Scientist: The target is the RCK C-terminal domain of RB4869, an uncharacterized transporter from Rhodopirellula baltica, and the binder is a nanobody.

Target sequence: GQSSAEIAESNSIGRRVVRIANPVVSGKRPSDIVAFADSPCQMSRVQREGRWRPTPPDYQFEIGDDVMLVGGASEIRRVSETLGE

Starting nanobody: DVQLVESGGGLVHPGGSLRLSCAASGRTLSLYFEGWFRQAPGKDREFVAAIRWSTGITYYADSVQGRFTISRDNDKNSVYLQMNSLKPEDTAVYYCAAIRLSPYRGRRELSIYWGRGTQVTVSS

Here is the predicted structure of the unmutated complex.
């Protein structure tokens, strides 16, 4: 179920760290994912093994990466589900 | 500590069908995703299909959508890939893959296991 915090988050710009676990995105760029192509949800930073860095322009998803999403709560939730949350 | 064994590969004419099987053994109770990748000569390994273990939700690469179907048999700890309307571009070694996600206080651990692969050749 949805918590009050999740409902409040859906009405504002937010950020969320998501661990990549869905094999469907493996090897794809964010532009290859419909949720990113259709909405202003940005992936500002990525980390692998604890080192955060700005998302490279040619980034491709790897299972086990953490990504920081920035955008509206509903966009973040939709993208997060696709990434394996 | 998860072992994956693929079977069912072979040679088939264009338009034909094959069914791949992936039997999992070992520590299979905490699987998160299970699925198939493939690798053609000179190309990178690419995603084909996956199933989320807890919900049964399935995912497919665009190139196989509508032609391939992934399913599972919980009793046999097995996942299947039914491949219909096969095309020469489906020729590849197909690998079964499994992802375990084990929660740990303050972090998650993610392990990927691969089978040895089974050859699928679609040719006249």
């Amino acid at each position: 179920g949805q918590s009050s915090a999740e409902i409040a988050e859906s009405n504002s710009i937010g950020r969320r760290v998501v661990r990549i676990a869905n094999p469907v995105v493996s090897g794809k760029r964010p532009s290859d994912i419909v949720a990113f192509a259709d909405s202003p949800c940005q992936m500002s930073r990525v980390q692998r093994e604890g080192r955060w860095r700005p998302t490279p322009p040619d980034y491709q998803f790897e299972i086990g990466d953490d990504v920081m999403l920035v955008g509206g709560a509903s966009e973040i939730r939709r993208v997060s589900e696709t990434l394996g949350e | 500590d998860v072992q994956l064994v693929e079977s069912g590969g072979g040679l088939v004419h264009p338009g034909g069908s094959l069914r791949l099987s992936c039997a999992a053994s070992g520590r299979t109770l905490s699987l998160y995703f299970e699925g198939w990748f493939r690798q053609a000569p000179g190309k990178d390994r690419e995603f084909v299909a996956a199933i989320r273990w807890s919900t049964g939700i399935t995912y497919y690469a665009d190139s196989v959508q509508g032609r391939f179907t992934i399913s599972r048999d919980n009793d046999k700890n097995s996942v299947y890939l039914q491949m219909n309307s096969l095309k020469p571009e489906d020729t590849a070694v197909y690998y079964c893959a499994a992802i375990r996600l084990s929660p740990y206080r303050g972090r998650r651990e993610l392990s990927i296991y691969w089978g040895r692969g089974t050859q699928v050749t679609v040719s006249s």

How does it sit?

Colleague: Every structure here, and every gain, loss or tie, is computed rather than measured. Numbering is sequential along each chain, not by an antibody scheme. Nanobody F33, F37, F47, A50 and I99 surround target P23, in a helix, with Y59 against target N22 and V24. CDR3 residues I99, L110 and I112 meet target I63, while Y32 hydrogen-bonds to the target's G84 backbone.

Scientist: Nanobody F33, in CDR1, rests on target A21, N22, P23 and G84. Quick check on F33→S: gain, loss or wash?

Colleague: A predicted loss, with no reliable pose. Serine is probably too small and polar to cover that patch.

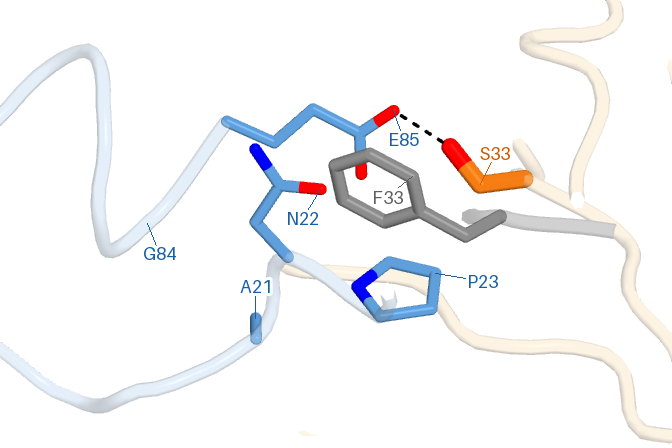
F33→S beside target A21, N22, P23, G84 and E85, with the old side chain gray, the new one orange and target residues blue. Dashes in these pictures mark polar contacts in a single prediction; the text goes by what most predictions agree on, which may be fewer bonds.

Scientist: Does F33→V, at the same spot, weaken or strengthen binding?

Colleague: It is predicted to weaken it, and the pose is again uncertain. Valine is nonpolar, so the ring's reach or flat face seems to matter too.

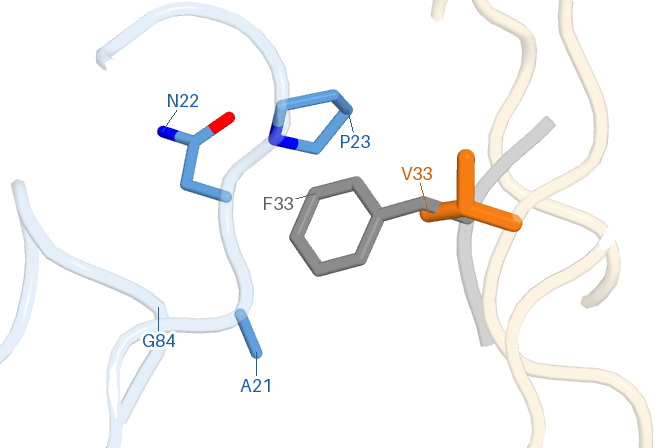
F33→V beside target A21, N22, P23 and G84.

Scientist: Y104, in CDR3, has no lasting target contact. Does binding get worse or better with Y104→V?

Colleague: Most likely neither, by prediction, so the parent, our best design so far, stays. Valine makes no steady contact either. Nanobody Y32 and R52 gain hydrogen bonds to the target's E85 backbone, without evident benefit.

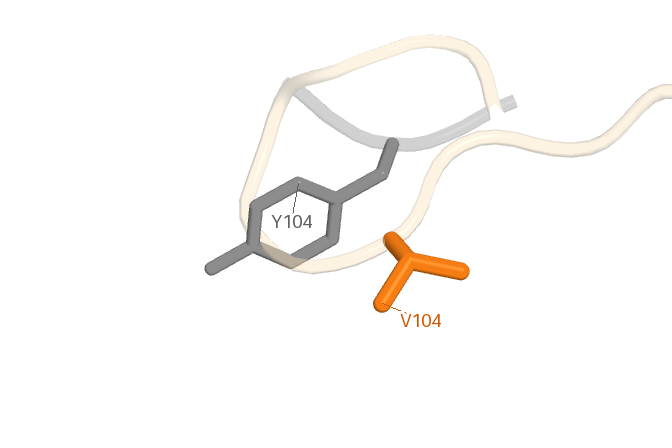
Y104→V, with no target residue near enough to draw.

Scientist: F33 covers the target's P23 patch, and the backbone of CDR3's R108 hydrogen-bonds to target R19. Could F33→N/R108→E weaken the interaction?

Colleague: Yes, it is predicted to weaken it greatly, leaving no dependable pose. Losing the ring fits the earlier mutants, but this pair can't apportion blame.

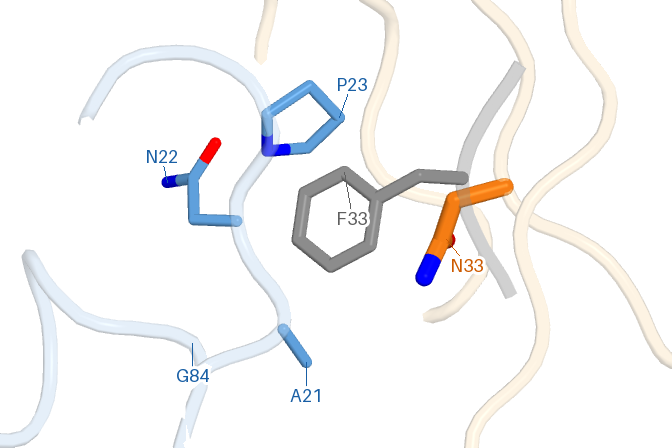
F33→N, with the mutant overlaid on the earlier pose, beside target A21, N22, P23 and G84.

Scientist: CDR2's Y59 lies on target N22 and V24, and CDR3's I99 on target P23 and I63. Will the target be bound less tightly after Y59→S/I99→Y?

Colleague: Yes, far less tightly in the prediction, with no clear placement. Serine may leave a gap, tyrosine may crowd the interface, or both.

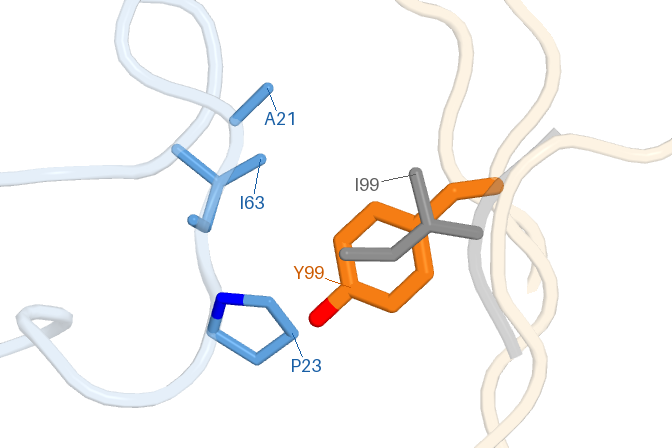
I99→Y beside target A21, P23 and I63.

Scientist: Is I99→F alone, between target P23 and I63, worse at binding than the parent?

Colleague: Yes, it is predicted to be worse, and no pose is convincing. A ring may be too bulky for that space.

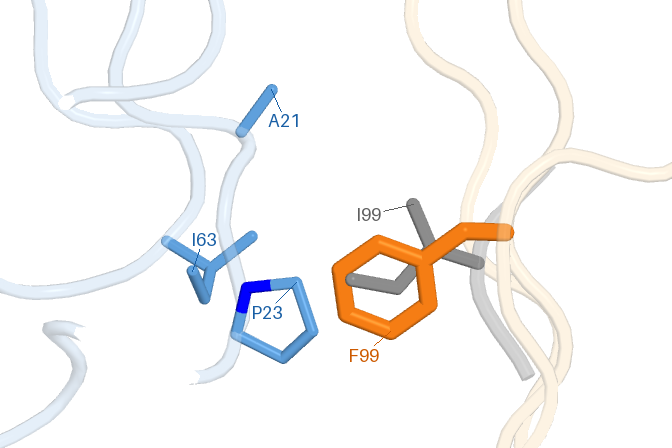
I99→F beside target A21, P23 and I63.

Scientist: I112, in CDR3, touches target I63. Gain, loss or wash for I112→P?

Colleague: A large predicted loss, with no settled pose. Proline restricts the backbone and removes its amide hydrogen, which could distort CDR3.

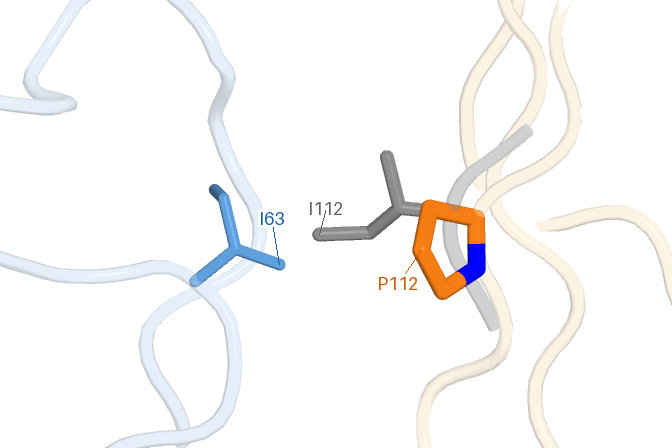
I112→P beside target I63.

Scientist: Back to Y59, on target N22 and V24. Does Y59→H weaken or strengthen binding?

Colleague: It weakens predicted binding and leaves the pose in doubt. The smaller, more polar ring may cover those residues less well.

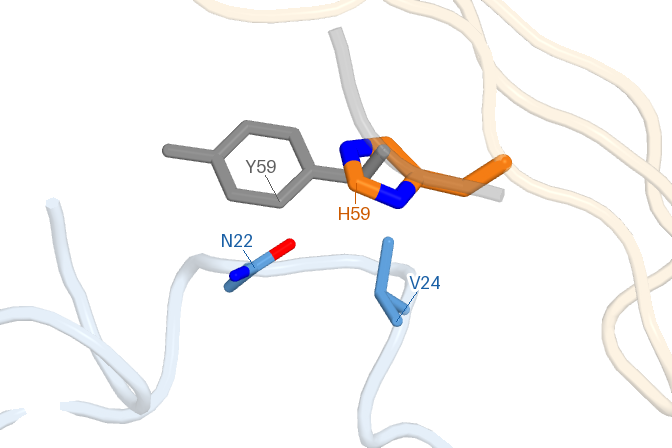
Y59→H beside target N22 and V24.

Scientist: CDR2's R52 grazes target E81, G84 and E85, while I99 meets target P23 and I63. Worse or better with R52→H/I99→V?

Colleague: Much worse, the prediction says, with no trustworthy pose. Histidine lacks arginine's reach and dependable charge, and valine trims a nonpolar contact. Either could be responsible.

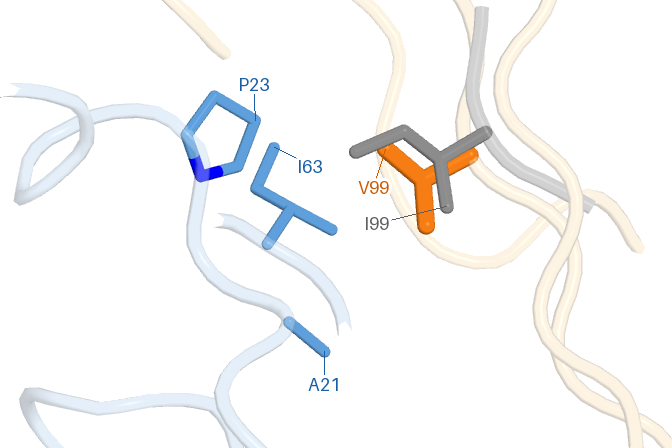
I99→V beside target A21, P23 and I63.

Scientist: In CDR3, R100 has no stable target contact, and I112 touches target I63. Could R100→Q/I112→L weaken the interaction?

Colleague: Unlikely; it is predicted to strengthen it, and this mutant becomes the parent. Neither new residue holds a steady contact, but nanobody R52 bonds to the target's E85 backbone, I99 reaches target A21, and L110 reaches target G64. CDR3 may settle differently, though neither substitution can take the credit alone.

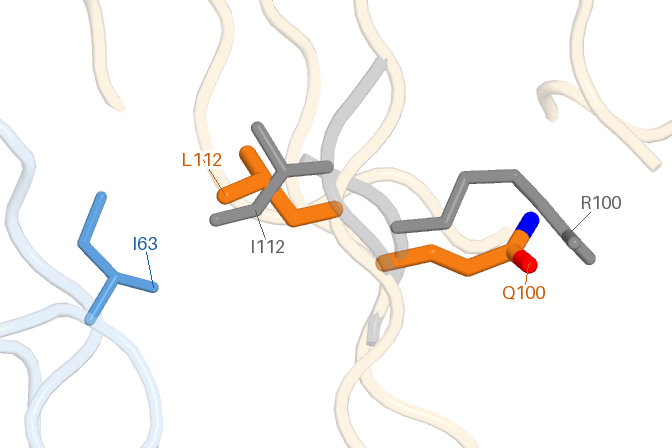
R100→Q/I112→L, with target I63.

Scientist: Y59 still sits on target N22 and V24. Is the target held less tightly after Y59→F?

Colleague: Yes, less tightly, as modelled. Phenylalanine touches the same residues, so the contacts don't explain it. Since histidine also lost ground, tyrosine's ring and hydroxyl may both matter.

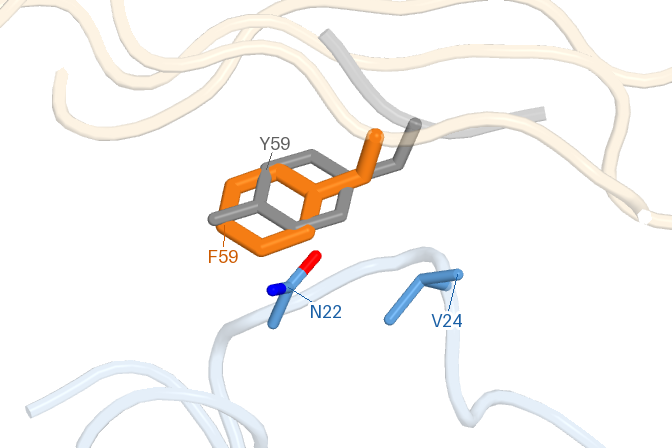
Y59→F beside target N22 and V24.

Scientist: R52 now hydrogen-bonds to the backbone of target E81 and E85. Is R52→E worse than the parent?

Colleague: Yes, predicted binding is far worse. Glutamate makes no lasting contact, nanobody Y32 and F33 lose their packing on target G84, and Y59 loses target N22. Glutamate cannot donate hydrogen bonds to backbone carbonyls, and this acidic stretch probably repels it.

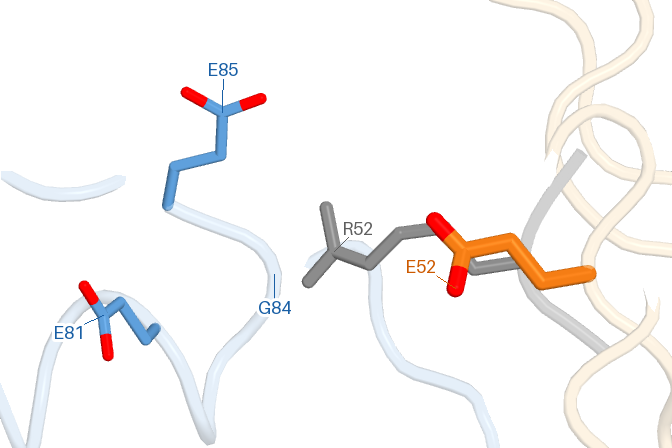
R52→E beside target E81, G84 and E85.

Scientist: CDR3's L110 nestles against target R19, A21, I63 and G64. Is L110→M a gain, a loss or a wash?

Colleague: A computed loss. Methionine keeps target R19 and A21 but misses I63 and G64. Leucine's branched shape may fill the spot better than a flexible chain.

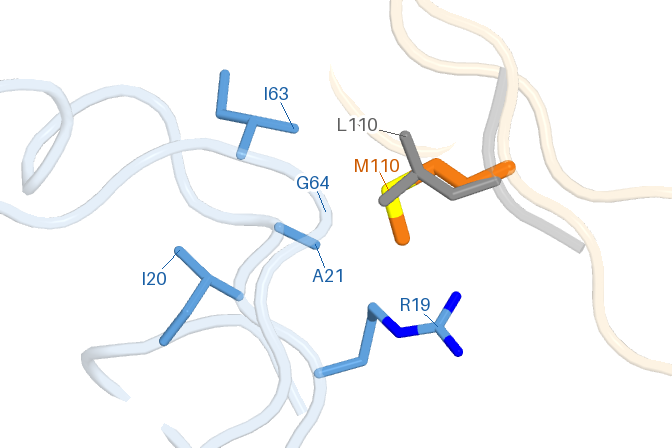
L110→M beside target R19, I20, A21, I63 and G64.

Scientist: CDR1's Y32 touches target A21 and G84, and hydrogen-bonds to the G84 backbone. Does Y32→I weaken or strengthen binding?

Colleague: It strengthens predicted binding, and we carry it forward. Isoleucine trades those contacts for target E85, and nanobody R52 gains a bond to the G84 backbone. Meanwhile F33 loses target G84, I99 loses target A21, and L110 loses target I63. Removing the tyrosine may give R52 better access, enough to outweigh those losses.

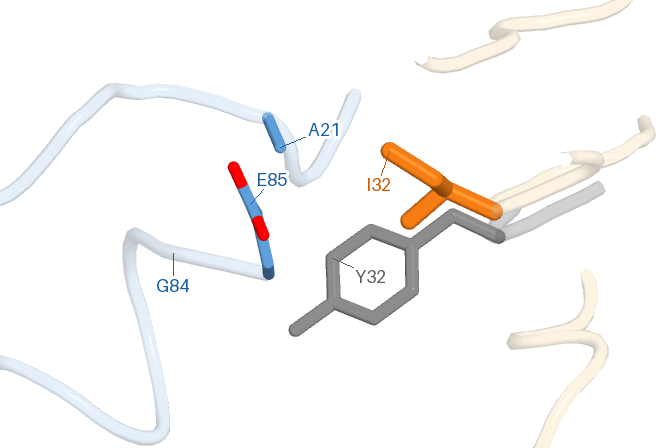
Y32→I beside target A21, G84 and E85.

Scientist: I99 lies against target P23 and I63. On this parent, does binding get worse or better with I99→V alone?

Colleague: Better, according to the prediction, making this the new parent. Valine keeps both contacts and adds target A21. Nanobody L110 gains target E85 and L112 gains target I63, while I32 leaves E85. A smaller side chain may let CDR3 sit closer, which fits the trouble with rings here. It also casts suspicion on R52→H in the earlier pair, though that parent differed.

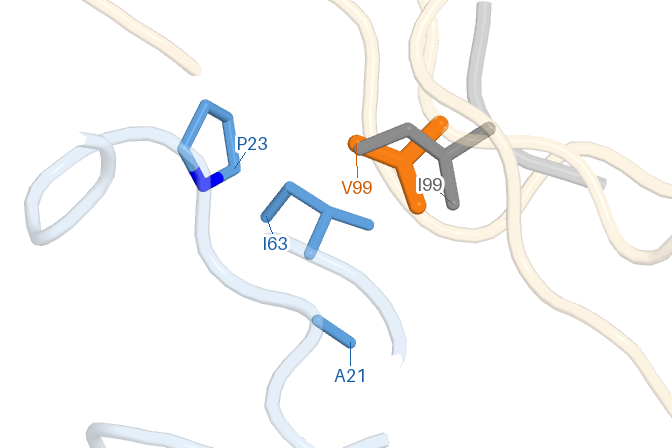
I99→V beside target A21, P23 and I63.

Scientist: F33 now covers target A21, N22 and P23. Could F33→N by itself weaken the interaction?

Colleague: Yes, the predicted drop is large, with no credible pose. On this parent asparagine does that without R108→E, probably because a small amide cannot replace the ring's packing.

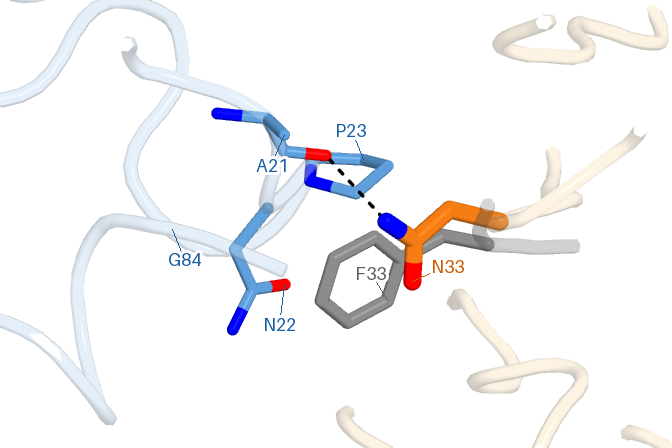
F33→N beside target A21, N22, P23 and G84.

Scientist: L101, in CDR3, has no consistent target contact. Will the target be bound less tightly after L101→K?

Colleague: No, more tightly in the prediction, so the substitution is kept. Lysine only brushes target E85. Attraction to that acidic region is plausible, but so faint a contact leaves the reason uncertain.

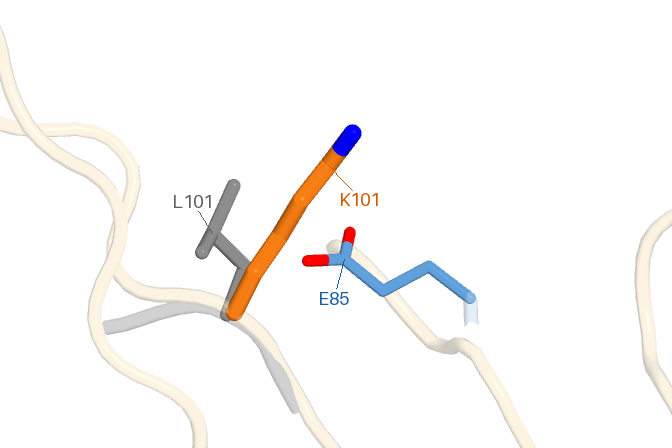
L101→K beside target E85.

Scientist: L110 now rests on target R19, A21 and E85. Is L110→D worse at binding than the parent?

Colleague: Yes, far worse, as computed. Aspartate holds no steady contact, nanobody R52 loses its bond to the target's E85 backbone, and V99 loses target P23. Despite target R19 nearby, a short acid probably packs poorly and is repelled by E85.

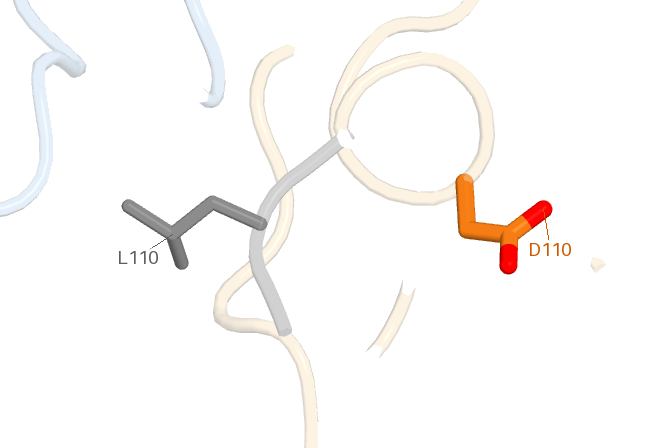
L110→D, with the old binder overlaid on the new pose and no target residue near enough to draw.

Scientist: Which design comes out best overall?

Colleague: The one carrying Y32→I/I99→V/R100→Q/L101→K/I112→L. It is predicted to bind far better than the start, with a confidently modelled interface.

Final nanobody: DVQLVESGGGLVHPGGSLRLSCAASGRTLSLIFEGWFRQAPGKDREFVAAIRWSTGITYYADSVQGRFTISRDNDKNSVYLQMNSLKPEDTAVYYCAAVQKSPYRGRRELSLYWGRGTQVTVSS

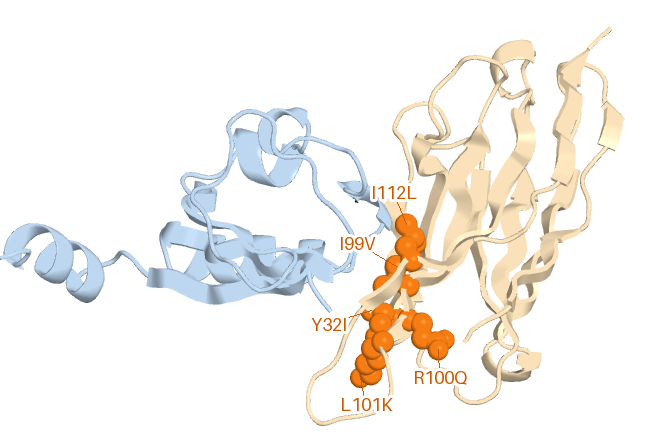
The whole final complex, with the target pale blue, the nanobody pale orange and side chains that differ from the start as orange spheres.

Scientist: What does this target want from a binder?

Colleague: The predictions favor a nonpolar cradle around target A21 to V24. On the nanobody, that means phenylalanine at 33, tyrosine at 59 and a compact valine at 99, alongside F37, F47 and A50, which were never varied. Leucine suits 110, against target R19, A21 and E85, and L112 meets target I63.

At the target's acidic end, they favor a long, positive hydrogen-bond donor: nanobody R52 bonds to the backbone of target E81, T82, G84 and E85. Isoleucine at 32 and lysine at 101 help with little direct contact.

They disfavor small or polar residues at nanobody position 33, histidine or phenylalanine at 59, rings at 99, acids at 52 or 110, methionine at 110 and proline at 112.